Mutating a minibinder against an arthropod DUF7041 domain-containing protein

Target sequence: MKEPSDSSDGKAVSHFEVSRIAVKVPPFWRENPAIWFLQLESQFITNGIVQDSTKYHTVVASVETEILSQVSDIITSPPNNDMYKTLKKRLINIFSDSEERRLKKLLQDA

Starting binder sequence: SILKKIIKIFLKDFKEIAKEEKDEEVKKIVEELIDELEVMIEEMDDDDSNIEVYREIVQDFWTKMENNEGASPELLLLIFLLVRLLQ

A model of the two together, with the target as the first chain:
């Protein structure tokens, strides 16, 4: 019996749906990275993902290359410990600062 | 190469898993994967010219581990992420 072919070529979303793993990673949210990480961490909890390094690898595999280029030092020379914690903090700071800076520029340029 | 550095991180993770693993079959598979990753790291050149060979090797370990009921979800995710890295 033949099964029907695929029907969804929607947006590229990093889903790790293998037989016993269902971590669903939405696209990185530049405007609110803190909430994006909360959504991701809910997935880690649901799937029993506990190791800092596993969480790190998940982010690196899921985030666009352009975003990773802004944290390339962590990618090429990761710290010995707290790799995910470091990457998370850095991404939140970079993209939260960028949005604040953009808003400040808009207010200055009347 | 950046690929070699990332693979070294996976290797450290697998070594920690092997030390704590209580399922003998799972432990044996992880130790074999560790041995293969150490060979890959030694043989990798700056061009990553043998990546298709490395991909096939890791995919075989994925298949072997996926069929093992004793493998934890986190171990399976780690191996899958390594497979995706080599795509």
């Amino acid at each position: 019996m033949k099964e029907p072919s695929d029907s969804s070529d929607g947006k590229a979303v990093s889903h790790f749906e293998v037989s016993r793993i269902a971590v669903k990673v939405p696209p990185f949210w530049r405007e609110n990275p803190a909430i994006w990480f909360l959504q991701l961490e809910s997935q880690f909890i649901t799937n029993g993902i506990v190791q800092d390094s596993t969480k790190y690898h998940t982010v690196v595999a899921s985030v666009e290359t352009e975003i990773l280029s802004q944290v390339s030092d962590i990618i090429t020379s990761p710290p010995n410990n707290d790799m995910y914690k470091t990457l998370k903090k850095r991404l939140i700071n970079i993209f939260s600062d960028s949005e604040e800076r953009r808003l400040k520029k808009l207010l200055q340029d009347a | 190469s950046i690929l070699k550095k990332i693979i070294k991180i996976f290797l450290k993770d697998f070594k920690e898993i092997a030390k704590e693993e209580k399922d003998e079959e799972v432990k044996k598979i992880v130790e074999e994967l560790i041995d293969e990753l150490e060979v890959m790291i030694e043989e990798m050149d700056d061009d990553d010219s043998n990546i298709e060979v490395y991909r096939e090797i890791v995919q075989d370990f994925w298949t072997k581990m996926e069929n093992n009921e004793g493998a934890s979800p986190e171990l399976l995710l780690l191996i899958f992420l390594l497979v995706r890295l080599l795509q």

The target is a DUF7041 domain-containing protein from Arthropoda, and the binder is a helical protein of 87 residues. Binder helix 4 lies across target F16, I21, I49, T54 and H57. Helix 1 runs past target H57, T76 and P78, while helix 3 and the following loop meet target V18 to R20.

All structures and outcomes here are computed rather than measured, so read every effect on binding as a prediction. Each step mutates the current lead, the best design so far. Residues belong to the binder unless marked as the target's.

Problem: Is E66W predicted to be good or bad for binding?

Solution: Bad, and the starting design remains the current lead. E66, in helix 3, only grazes target S19 and R20. With tryptophan there, the binder cannot be placed reliably. A bulky ring may fit poorly beside these polar residues, though the faint original contacts explain little.

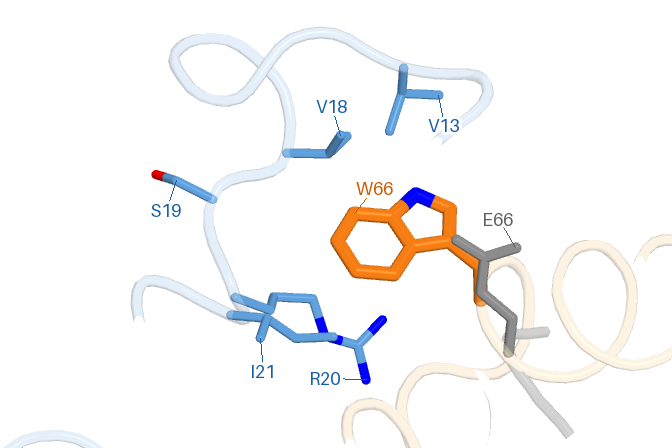
E66W near target V18, S19 and R20, with the old side chain gray, the new one orange and target residues blue. Each close-up shows one of several predicted models, with close polar atoms joined by dashes; the discussion ignores those that don't recur across predictions.

Problem: Suppose L77K were present. Would the design be expected to bind more poorly?

Solution: Yes, far more poorly, and the mutation is dropped. L77, in helix 4, nestles against target F16, I21, I49 and T54, whereas the lysine variant has no dependable binding mode. Burying a charge in this largely hydrophobic patch is probably costly.

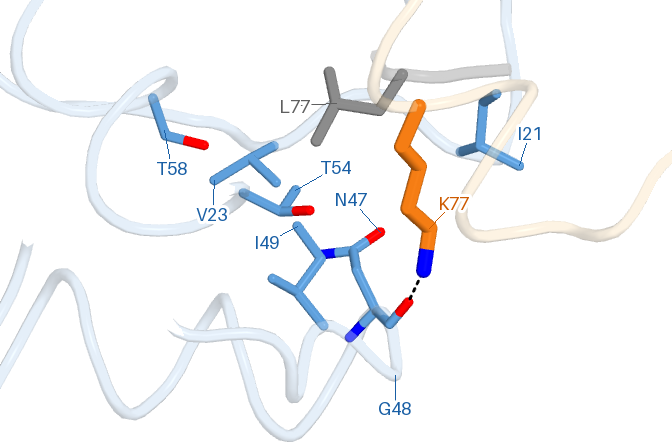
L77K among target I21, I49 and T54.

Problem: Is I2T likely to reinforce the modelled interaction?

Solution: No, it likely leaves it as is, and I2 stays. Both isoleucine and threonine rest against target T76 from the start of helix 1. Threonine is smaller and more polar, but its branched shape apparently serves this contact about as well.

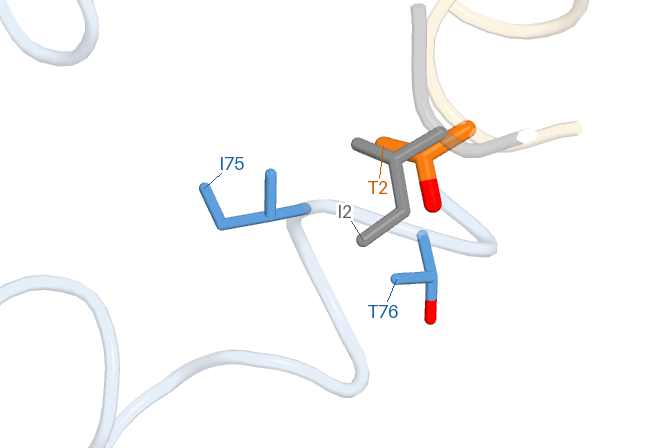
I2T beside target I75 and T76.

Problem: Good or bad for predicted binding: L76Y?

Solution: Bad, so L76 is retained. This helix 4 leucine lies against target R20, and tyrosine touches both target R20 and I21. The wider reach does not explain the decline, although a large ring with a polar tip may be awkward here.

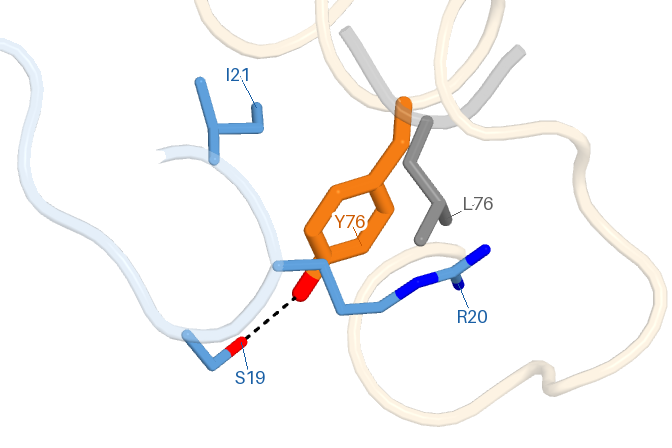
L76Y beside target S19, R20 and I21.

Problem: With W62S/E74L present, would the design be a poorer binder in the prediction?

Solution: Yes, a much poorer one, and neither mutation is kept. W62, in helix 3, covers target V18. E74, in helix 4, hydrogen bonds to target T54 and the backbone of target V50 and Q51. The variant yields no trustworthy complex. Serine offers little hydrophobic surface and leucine's side chain cannot hydrogen bond, so either could contribute.

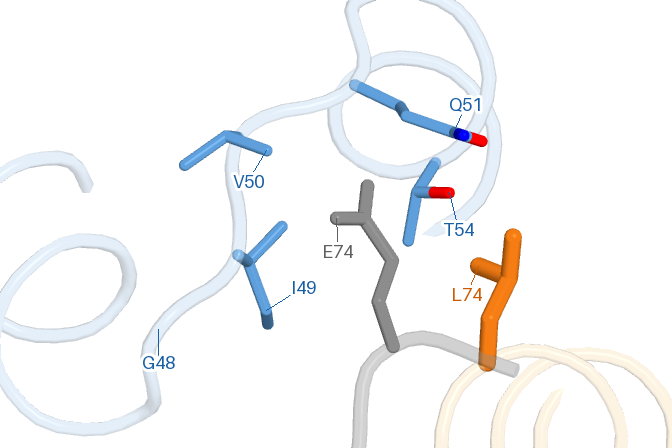
E74L, from the pair W62S/E74L, near target V50, Q51 and T54.

Problem: Is E74Q/F80A expected to reinforce the interaction?

Solution: No, it is expected to undermine it severely, and the current lead stands. E74Q removes the charge facing the target loop at V50 and Q51, while F80A removes a helix 4 ring that meets target F16 and V18. No reliable placement emerges, and the two effects cannot be separated.

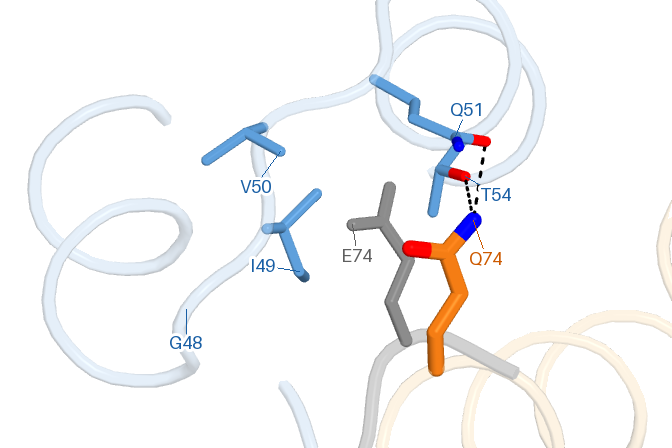
E74Q near target I49, V50, Q51 and T54.

Problem: Is E74L alone good or bad for computed binding?

Solution: Very bad, and it is discarded. Replacing the glutamate is enough to leave the binding mode uncertain. A carboxylate can accept hydrogen bonds from backbone amides and a threonine hydroxyl, which suggests that target V50, Q51 and T54 need a partner that leucine cannot imitate.

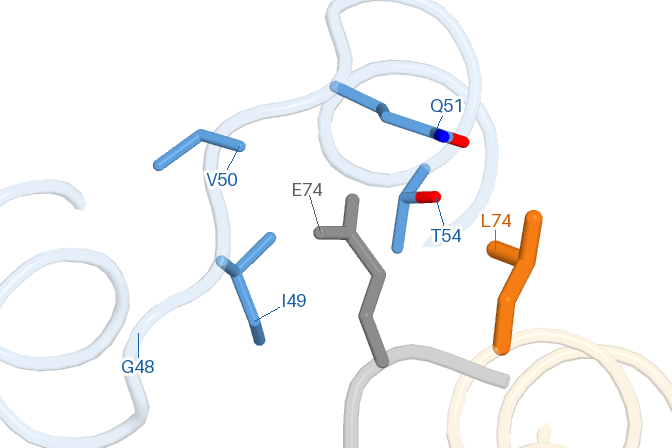
E74L beside target G48 to Q51 and T54.

Problem: Suppose L76V were present. Would predicted binding be poorer?

Solution: No, about as good as before, and the current lead is unchanged. Valine preserves leucine's contact with target R20 and also touches target I21. Tyrosine reaches the same residues yet fares worse, so a compact aliphatic side chain seems to matter more than the added contact.

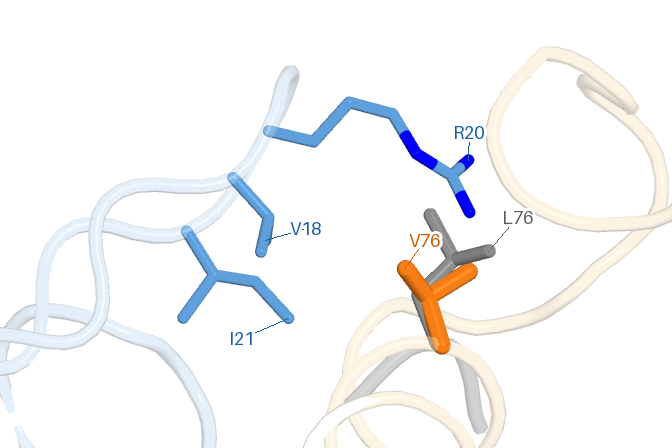
L76V near target V18, R20 and I21.

Problem: Is the modelled interaction likely to be reinforced by A71W/E74M?

Solution: No, it is likely undermined badly, and both are set aside. A71, in the loop before helix 4, hydrogen bonds through its backbone to target R20. The variant has no convincing docked arrangement. Tryptophan might crowd the loop, and methionine is ill suited to the hydrogen bonds of E74, but neither is tested alone.

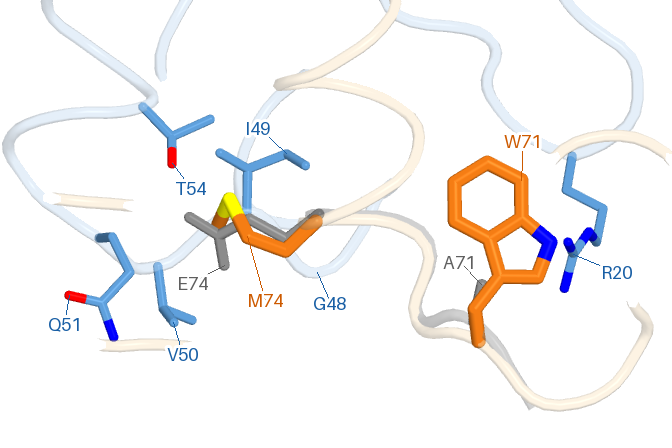
A71W/E74M laid onto the earlier design's pose, near target R20, V50, Q51 and T54.

Problem: Good or bad for predicted binding: K12Q/E74L?

Solution: Very bad, and the pair is dropped. K12, in helix 1, hydrogen bonds to the backbone of target N80, and E74 engages the target loop at V50 and Q51. The mutated binder cannot be positioned with confidence. Since E74L alone has that effect, this step says little about K12Q.

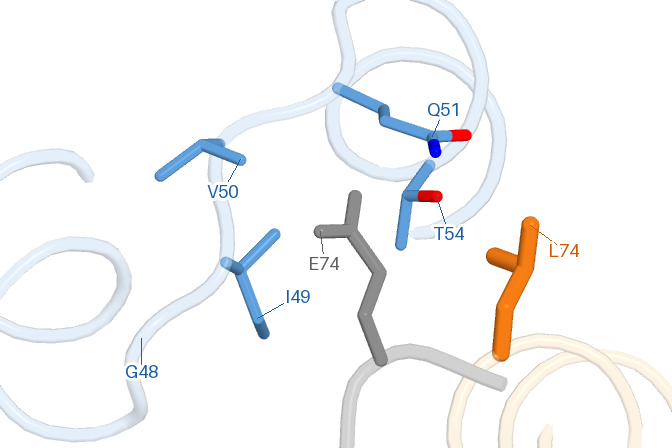
E74L, from the pair K12Q/E74L, near target V50, Q51 and T54.

Problem: If L76Q were present, would poorer binding be expected?

Solution: Yes, and leucine stays. Glutamine only brushes target R20 and I21. The backbone hydrogen bonds from N68 and A71 to target R20 also vanish, as does the packing of K5 against target T76. A polar side chain here may give the neighbouring loop less support than an aliphatic one.

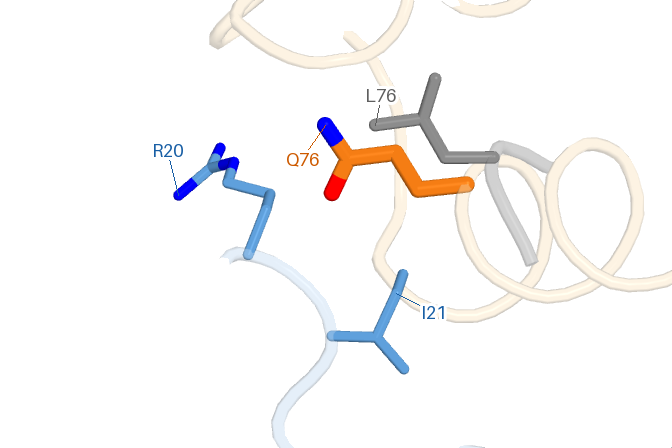
L76Q beside target R20 and I21.

Problem: Is L77P predicted to reinforce the interaction?

Solution: No, it is predicted to undermine it greatly, and it is not kept. Leucine's fit against target F16, I21 and I49 gives way to an uncertain complex. Proline has a shorter reach and lacks a backbone amide hydrogen, so it may both underfill the patch and distort helix 4.

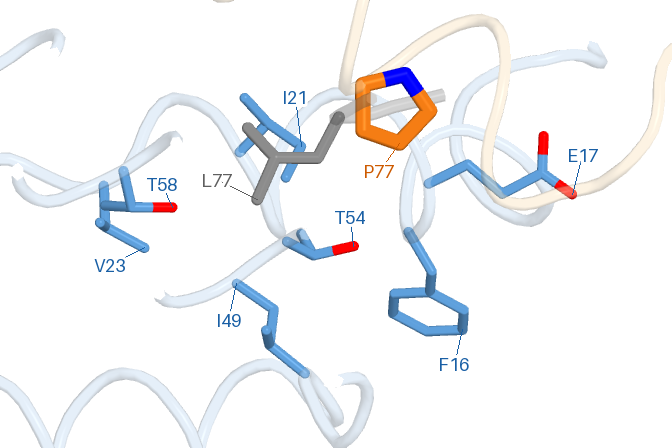
L77P among target F16, I21, I49 and T54.

Problem: Is W62F good or bad for computed binding?

Solution: Good, and this variant becomes the current lead. Phenylalanine keeps tryptophan's contact with target V18. Elsewhere R84 now meets target F16, while N68 and L76 lose contacts with target R20, and L78 with target T54. The smaller ring may let the helices settle differently, but this mixed exchange does not clearly explain the gain.

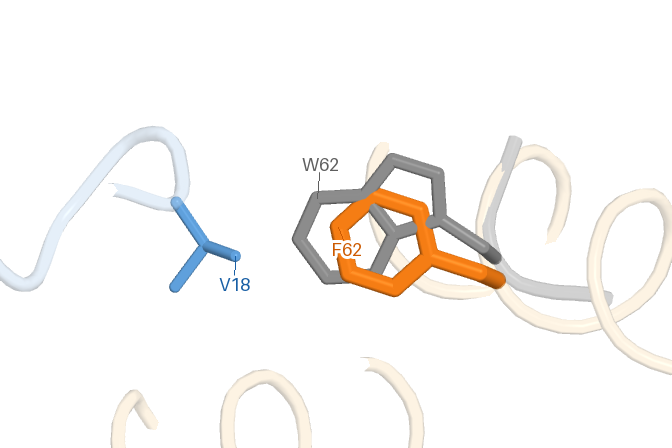
W62F beside target V18.

Problem: Suppose D46A/E66D were added. Would the design be predicted to bind more poorly?

Solution: No, better, and both mutations are carried forward. In the current lead, E66 touches and hydrogen bonds to target S19. The shorter D66 keeps that bond and adds a salt bridge and a backbone hydrogen bond with target R20, which L76 also touches again. Loop position 46 has no stable target contact either way. D66 is thus the more visible explanation, though its effect is not isolated.

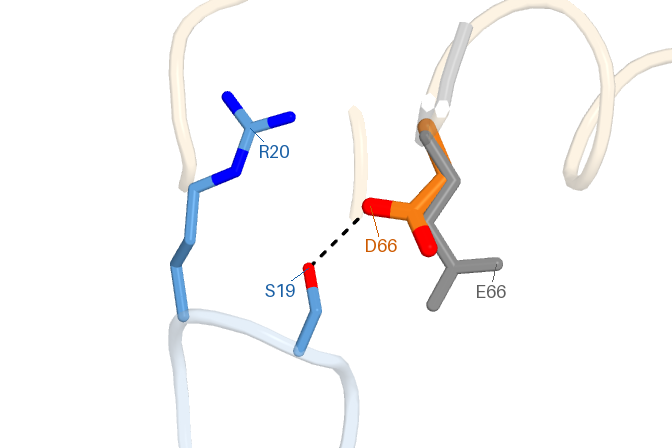
E66D beside target S19 and R20.

Problem: Is L81E likely to reinforce the modelled interaction?

Solution: No, it likely undermines it sharply, so L81 remains. This helix 4 leucine sits against target F16, H57 and T58. Glutamate trades target F16 for target A61. Other contacts appear, but D66 loses its bond to target S19 and P73 parts from target I21. A charge at this packed position probably shifts the interface unfavorably.

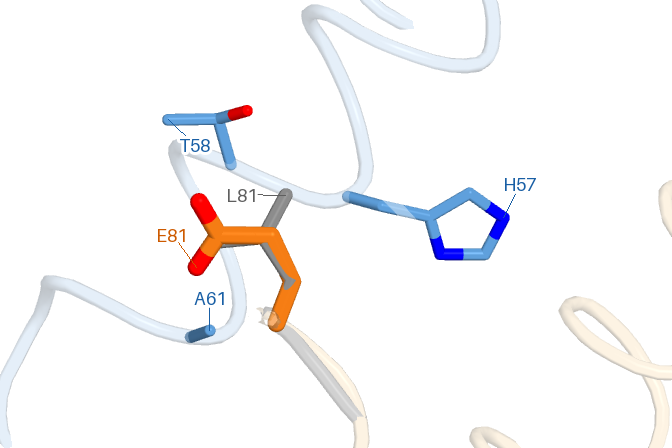
L81E near target H57, T58 and A61, with the old binder laid onto the new pose.

Problem: Good or bad for predicted binding: R84Q?

Solution: Neither, and the current lead keeps R84. The arginine, in helix 4, leans on target F16, whereas glutamine makes no lasting contact. That interaction appears to contribute little.

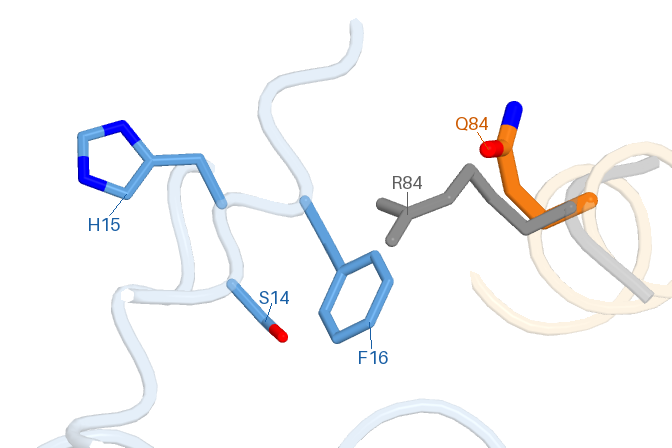
R84Q near target S14, H15 and F16.

Problem: With D13E/L78E present, would computed binding be poorer?

Solution: Yes, far poorer, and neither is adopted. In helix 1, E13 keeps aspartate's hydrogen bond to target H57 and adds packing with target S53 and H57. In helix 4, E78 gives up leucine's contact with target H57 and hydrogen bonds to target T54, which loses its bond with E74. Competition among nearby carboxylates is plausible, but either mutation could be responsible.

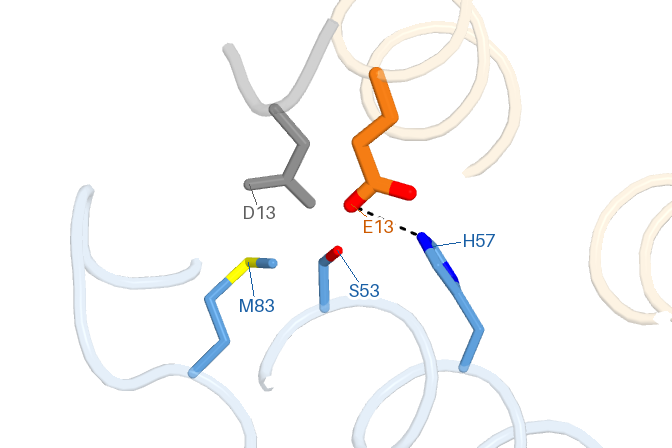
D13E near target S53, H57 and M83.

Problem: Is E74D expected to reinforce the interaction?

Solution: Yes, it is expected to, and it joins the current lead. Aspartate retains the hydrogen bonds to target T54 and the backbone of target V50 and Q51, and adds packing against target V50. The same charge on a shorter, less flexible side chain may fit this loop more snugly.

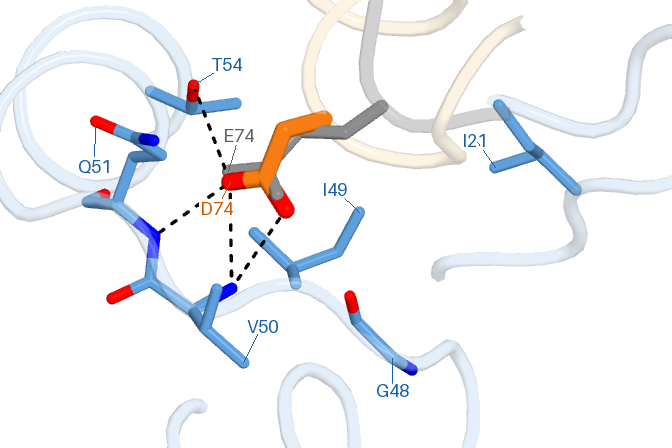
E74D beside target I49, V50, Q51 and T54.

Problem: Is S49A/F80Y predicted to be good or bad for binding?

Solution: Neither, so the pair is not carried forward. Binder loop position 49 has no persistent target contact before or after. F80 lies against target F16 and V18, while Y80 holds no steady contact. The contacts do not explain why the outcome changes so little.

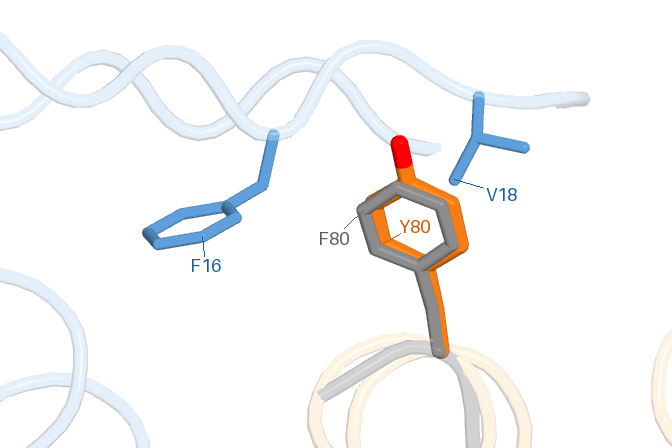
F80Y near target F16 and V18.

The best design overall carries D46A/W62F/E66D/E74D. It is predicted to bind far better than the start, with a confidently modelled interface.

Final binder sequence: SILKKIIKIFLKDFKEIAKEEKDEEVKKIVEELIDELEVMIEEMDADDSNIEVYREIVQDFFTKMDNNEGASPDLLLLIFLLVRLLQ

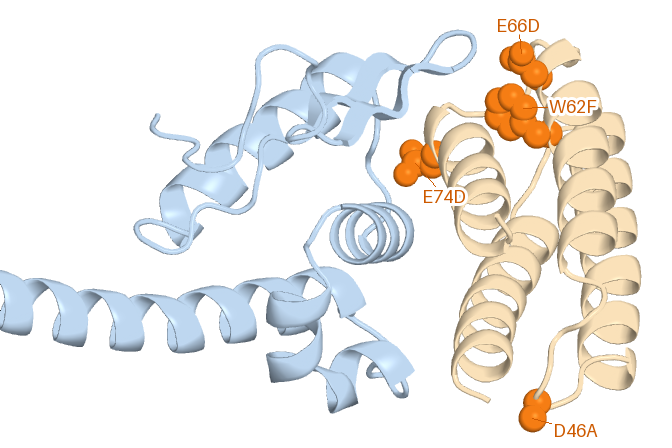
The final complex, with the target pale blue, the binder pale orange and the side chains that differ from the start as orange spheres.

The predictions favor an interface built on helix 4. Position 74 wants a carboxylate, preferably aspartate, to bond with target T54 and the backbone of target V50 and Q51. Leucines at 77 and 81 suit the surface formed by target F16, I21, I49, H57 and T58, and position 76 prefers leucine or valine to tyrosine or glutamine. In helix 3, phenylalanine at 62 is favored over tryptophan against target V18. Aspartate at 66, tested only with D46A, suits target S19, although its salt bridge to target R20 does not recur in the final model.

The predictions tolerate I2T, R84Q and S49A/F80Y without rewarding them. They argue against a hydrophobic residue at 74, lysine or proline at 77, glutamate at 81, tryptophan at 66, and the combination D13E/L78E.